Side-chain changes in a minibinder against a DUF1876 protein

Target, a DUF1876 domain-containing protein from Actinomycetes: MKQEVMTAMETIVGCDIEMEFRELGPLTEAVVRLRMHDGTEILAQGRANRNPDDPAQPRVGEEIAAARALNNLAHRLISKAGGDIEEVTHAKAHLVM

Starting binder, 77 residues: MSLKEELLEIYRRFRSIELDLARLISRLKELEDSSDNPEENLREVIQLFRFIFQQVAEMFQAFLARFEELFREFEED

The predicted pose of the binder on its target:
């Protein structure tokens, strides 16, 4: 049974991470949300088209969408970290990916 | 693009991001260690993002293990 609003929550020091899935016809969208204790919220999403004629791996659409969402989350987190360090130091941070 | 090709592309992206996260974690540790007199705010920001990046890296490792399992299934066909 597919959980269309499945949420994976991880509560750790400083942040919470949730992931939700939406099915829009052949499209699966994953939305990941990271919340910091200071109220900052970072959102990222990923999408996958599931071909209905490809029955061999029925759950792969969610896995692909989730992977793309996590890639985008990582990029946004790196940018956020660089900005926060620059704000505190008044100096350019060299956090690169 | 075949399903296998799509999964391989995602695997390569995950490996690249995992390596970058490892570099970022190391870089943040160096900034924390090399500061002569770090402000409390800078130390707190560095420690927070080191922790966040560690948690994200663990999620990437779990996903990489899942992709390796899927690739084994393809090779046995």
């Amino acid at each position: 049974m597919k959980q269309e609003v499945m949420t994976a929550m991880e509560t750790i020091v400083g942040c919470d991470i949730e992931m939700e899935f939406r099915e829009l016809g052949p499209l699966t969208e994953a939305v990941v949300r990271l919340r910091m204790h200071d109220g900052t919220e970072i959102l990222a999403q990923g999408r996958a088209n599931r071909n209905p004629d490809d029955p061999a791996q029925p759950r792969v659409g969610e896995e692909i969408a989730a992977a793309r969402a996590l890639n985008n989350l990582a990029h946004r987190l790196i940018s956020k970290a660089g900005g926060d360090i620059e704000e505190v130091t008044h100096a350019k941070a060299h956090l690169v990916m | 693009m075949s399903l296998k090709e799509e999964l391989l592309e995602i695997y390569r992206r995950f490996r690249s991001i995992e390596l970058d996260l490892a570099r970022l974690i190391s870089r943040l540790k160096e900034l924390e260690d090399s500061s002569d007199n770090p402000e409390e705010n800078l130390r707190e920001v560095i420690q927070l993002f080191r922790f966040i990046f560690q948690q994200v890296a663990e999620m990437f490792q779990a996903f990489l293990a899942r992709f390796e399992e899927l690739f084994r299934e393809f090779e046995e066909d």

The binder's two helices lay against a largely hydrophobic target surface centred on the helix from V60 to T89, with C15, I17 and M36 alongside. Binder E6 and R66 formed salt bridges with target R68 and E63, respectively. Nothing was measured experimentally; all structures and binding effects are computational predictions. Each mutant was built on, and compared with, the best design so far, termed the baseline.

The first mutant, F67→M, replaced a ring on binder helix 2 that rested against target A67. The change weakened the predicted interaction and was dropped. No reliable pose emerged; flexible methionine may cover the small alanine less well than a flat ring.

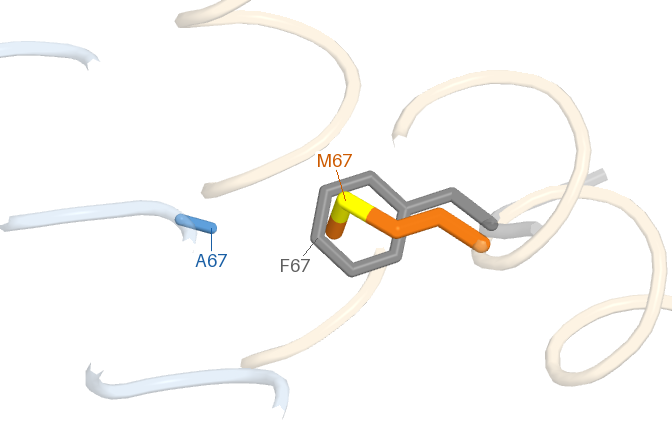
F67→M near target A67, with the old side chain gray, the new one orange and target residues blue. Only one of the repeated predictions is pictured each time, with dashes for its possible hydrogen bonds; some don't hold up in repeat predictions, and the text doesn't count them.

F51→Y added a hydroxyl to a helix 2 ring touching target I12 and V13. With it in place, the target was predicted to be engaged about as well as by the baseline, which was retained. The tyrosine lay against target G14 instead, apparently an even trade.

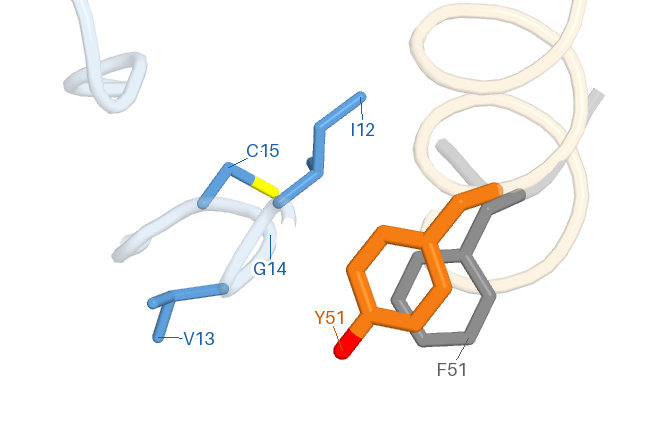
F51→Y with target I12, V13, G14 and C15.

F67→Y also added a hydroxyl, on the binder ring over target A67. The change was predicted to reduce affinity and was discarded. The complex could not be placed with confidence, possibly because a polar tip is costly at this position.

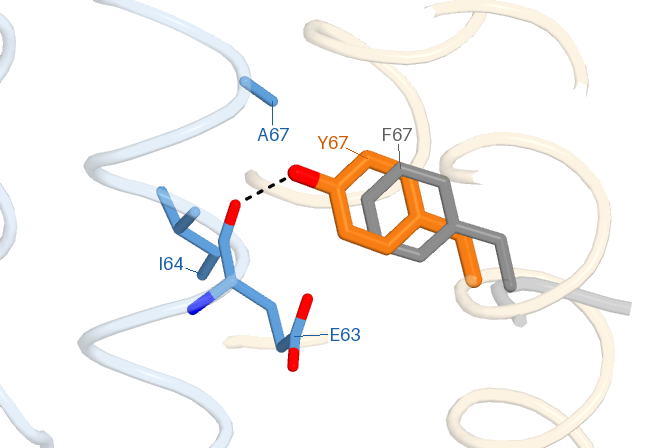
F67→Y with target E63, I64 and A67.

E73→A shortened a helix 2 glutamate that only grazed target Q57. Computed affinity stayed about the same, and the baseline stood. Alanine made no lasting target contact, suggesting that the glutamate had contributed little.

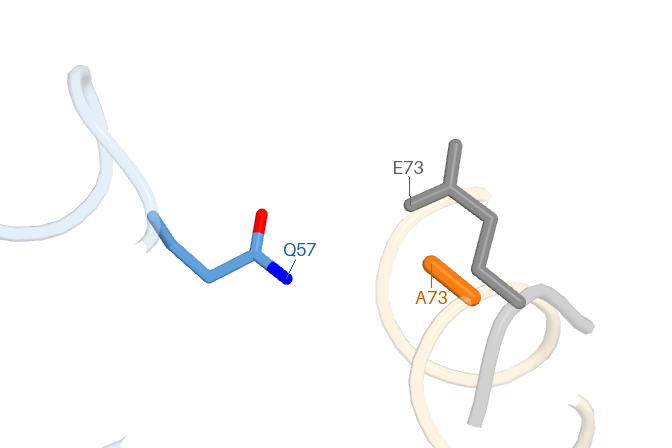
E73→A with target Q57.

N41→L, I52→F and Q55→R were combined on helix 2, where N41 had touched target V88, I52 target C15 and L77, and Q55 target I12. Together they weakened the predicted interaction and were not kept. No dependable pose resulted. Larger side chains may have crowded the interface, but no single change could be blamed.

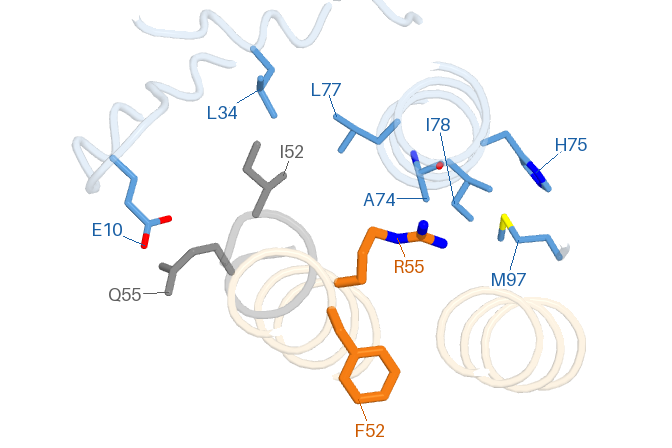
I52→F and Q55→R overlaid on the earlier pose, with target residues including E10, L34 and L77.

The next mutant joined L24→K on helix 1 with I52→F and F53→Y. Binder L24 had contacted target I78 and L95, I52 target C15 and L77, and F53 target L77, I78 and A81. Predicted engagement was worse than the baseline's, so the set was dropped. The pose was again uncertain. Added charge, bulk or polarity could each have disturbed this hydrophobic patch.

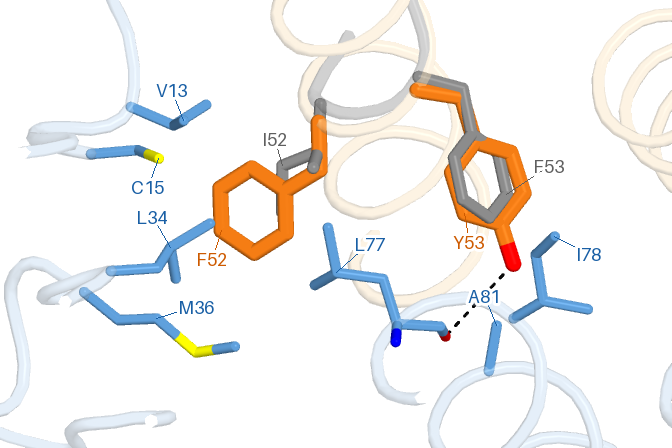
F53→Y and I52→F with target residues including C15, L77, I78 and A81.

I17→S altered a helix 1 residue that lay against target N71, H75 and M97. The change was predicted to enhance affinity, and this mutant became the baseline. Serine hydrogen-bonded to target N71, while binder I10 moved from target I64 to R68. A polar side chain probably suited the neighbouring amide and imidazole better than isoleucine, whose side chain cannot hydrogen-bond.

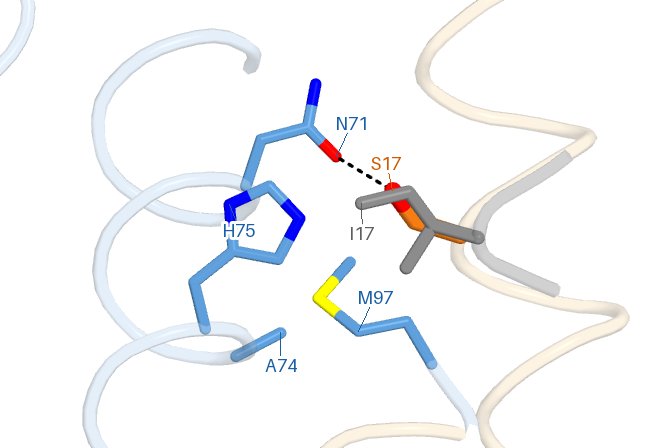
I17→S with target N71, A74, H75 and M97.

F14→R, L24→Y and E73→Q were then made together. On helix 1, F14 had touched target A67 and L70, and L24 target I78 and L95; E73 had no stable partner. The combination lowered computed affinity sharply and was discarded. No trustworthy pose was found. Arginine in a nonpolar spot near target R68 was a plausible cause, though it was not tested alone.

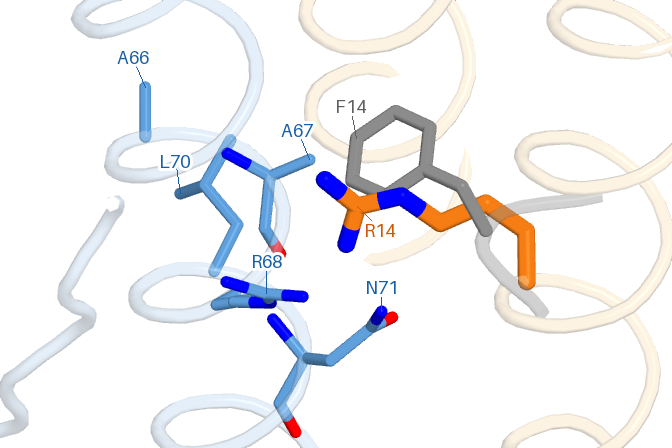
F14→R overlaid on the earlier pose, with target A66, A67, R68, L70 and N71.

F14→L exchanged the same binder ring, over target A67 and L70, for an aliphatic side chain. It greatly strengthened the predicted interaction and was carried forward. Leucine sat against target N71, binder S17 gained a hydrogen bond to target H75, and binder L21 reached target I78. The smaller hydrophobic residue probably let helix 1 settle more closely.

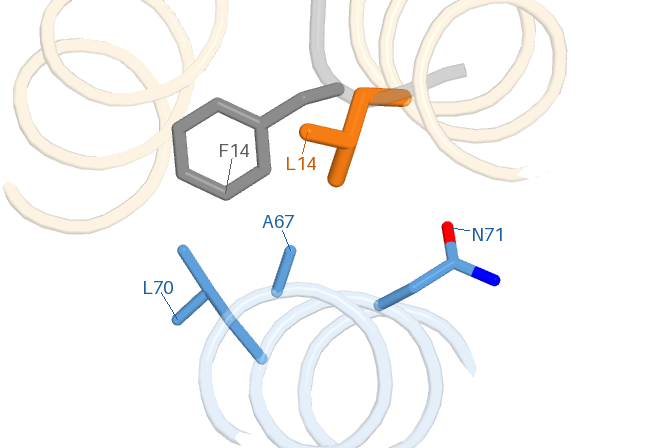
F14→L with target A67, L70 and N71.

R66→N replaced the helix 2 arginine that lay against target E63 and formed a salt bridge with it. With asparagine in place, predicted engagement was far worse, and the baseline was retained. The short, neutral side chain only brushed E63, and binder L21 lost target I78. Loss of the charge pair was the likely cause.

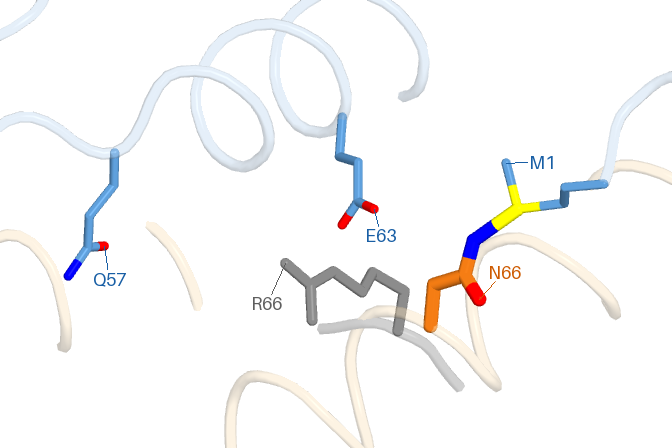
R66→N with target M1, Q57 and E63.

S17→N, I52→A and F60→M came next. Binder S17 had hydrogen-bonded to target N71 and H75; on helix 2, I52 had touched target C15 and L77, and F60 target L70, N71 and A74. The combination was predicted to enhance affinity and became the baseline. Asparagine kept the hydrogen bonds, alanine retained target L77, and methionine retained target L70. Binder L14 also gained target A67. Reduced bulk on helix 2 may have eased the fit, but the individual contributions were not separated.

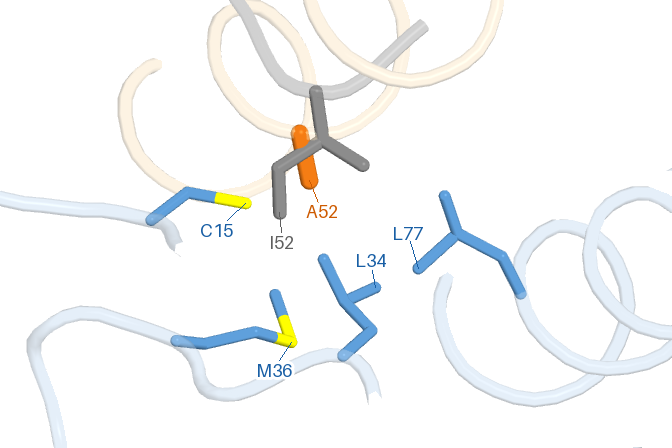
I52→A with target C15, L34, M36 and L77.

E6→V, F49→Y and M60→I spanned both helices. Binder E6 had formed a salt bridge with target R68, F49 had contacted target M36, L77, K80, A81 and D84, and M60 target L70. Computed affinity was essentially unchanged, and the set was not adopted. Valine gave up the salt bridge, tyrosine kept the ring's contacts and added hydrogen bonds to target K80 and D84, and isoleucine stayed on target L70. Gains and losses may have cancelled.

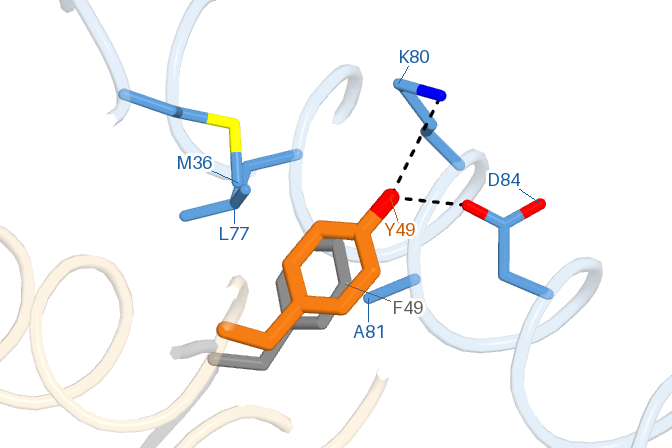
F49→Y with target M36, L77, K80, A81 and D84.

R23→Q on helix 1 was combined with R66→A and F67→W. Binder R23 had skimmed target M97, R66 had paired with target E63, and F67 had touched target E63 and A67. The predicted interaction was much weaker, and the baseline stood. Glutamine and alanine made no persistent target contact, while tryptophan additionally reached target I64. The lost salt bridge could explain the result, as with R66→N, although the other changes may have contributed.

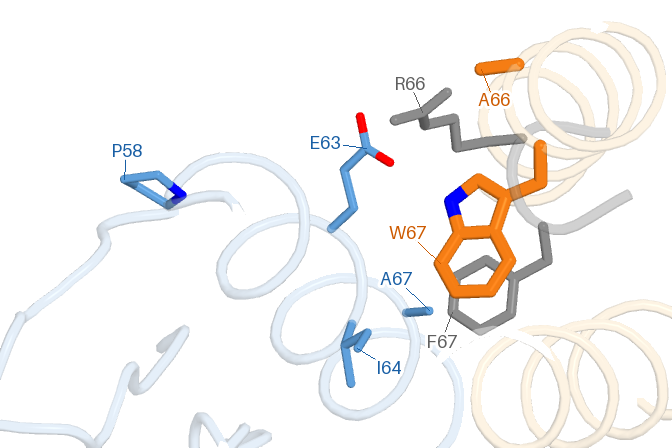
F67→W and R66→A with target P58, E63, I64 and A67.

M59→A truncated a helix 2 side chain touching target I17 and L70. The target was predicted to be engaged about as well as before, and the change was not kept. Alanine lost target I17 but held target L70, and binder V56 gained target L73, perhaps in compensation.

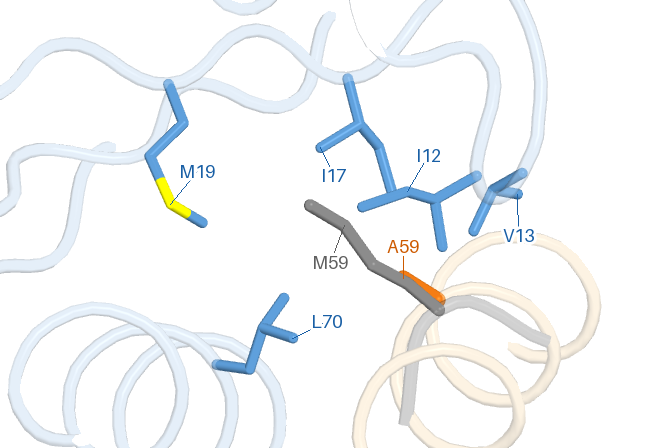
M59→A with target residues including I17, M19 and L70.

E44→N removed a charge from a helix 2 position with no regular target contact. The change was about neutral for predicted affinity, so the baseline remained. Asparagine likewise found no partner, consistent with a position outside the interface.

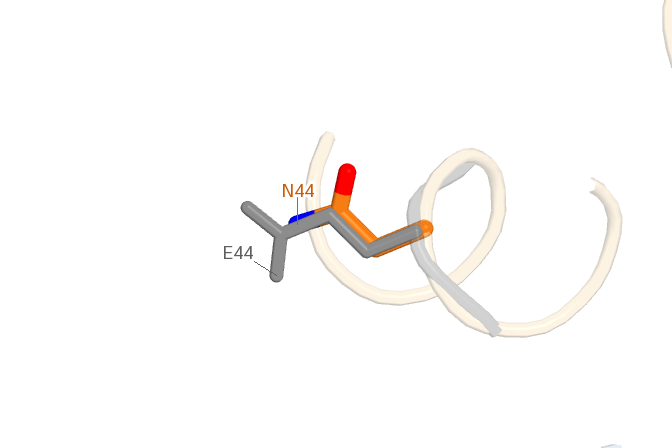
E44→N, with no target residue near enough to be drawn.

L28→A shortened a helix 1 leucine that was only marginally in contact with target I85. It lowered computed affinity substantially and was dropped. The pose shifted, and binder L3, L42 and V45 lost target V60, V88 and D84, respectively. Leucine's slight target contact did not explain so large an effect; it may have braced the binder's own helices.

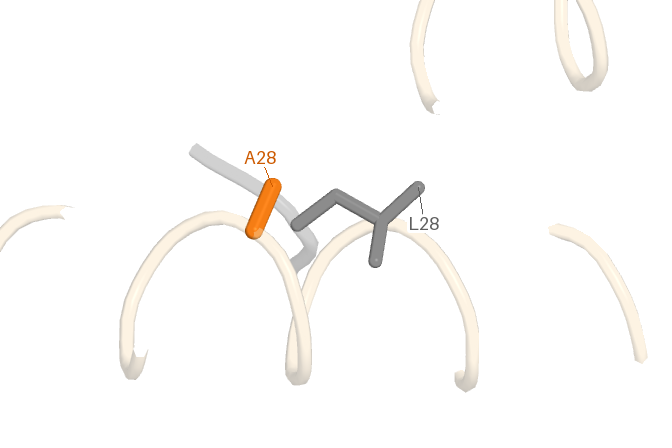
L28→A, with the old binder overlaid on the new pose and no target residue near enough to be drawn.

The best design carried F14→L, I17→N, I52→A and F60→M. It had a confidently modelled interface and was predicted to bind far better than the starting binder.

Final binder: MSLKEELLEIYRRLRSNELDLARLISRLKELEDSSDNPEENLREVIQLFRFAFQQVAEMMQAFLARFEELFREFEED

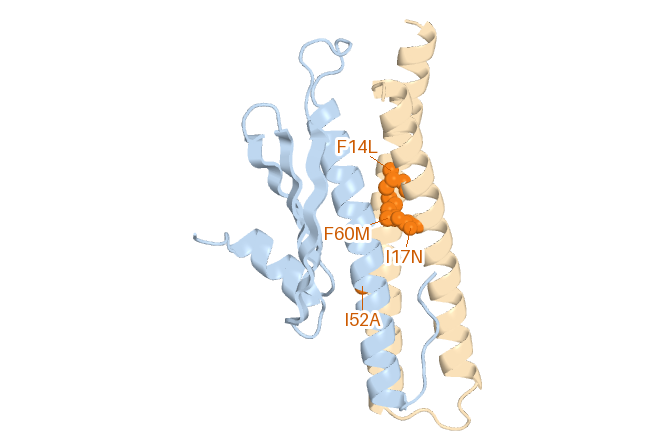
The final complex, with the target pale blue, the binder pale orange and side chains that differ from the start as orange spheres.

For this target, the predictions favor hydrophobic coverage of the long helix, with polar partners at specific points. On binder helix 1, they favor leucine over phenylalanine at position 14, beside target A67 and N71, and a hydrogen-bonding serine or asparagine at 17, facing target N71 and H75. On helix 2, they favor R66 opposite target E63 and phenylalanine at 67 over target A67. Binder F49 and F53 covered the patch around target L77 and A81, and F63 lay on target L70, though none was changed alone. Alanine at binder position 52 and methionine at 60 were favored only as part of a combination, while positions 44, 51, 59 and 73 tolerated the single changes tried.

The predictions argue against removing the arginine at binder position 66, placing methionine or tyrosine at 67, or trimming L28 despite its minimal target contact. Less certainly, because the evidence came from combined changes, they also disfavor added bulk at 52 and charged residues at 14 or 24.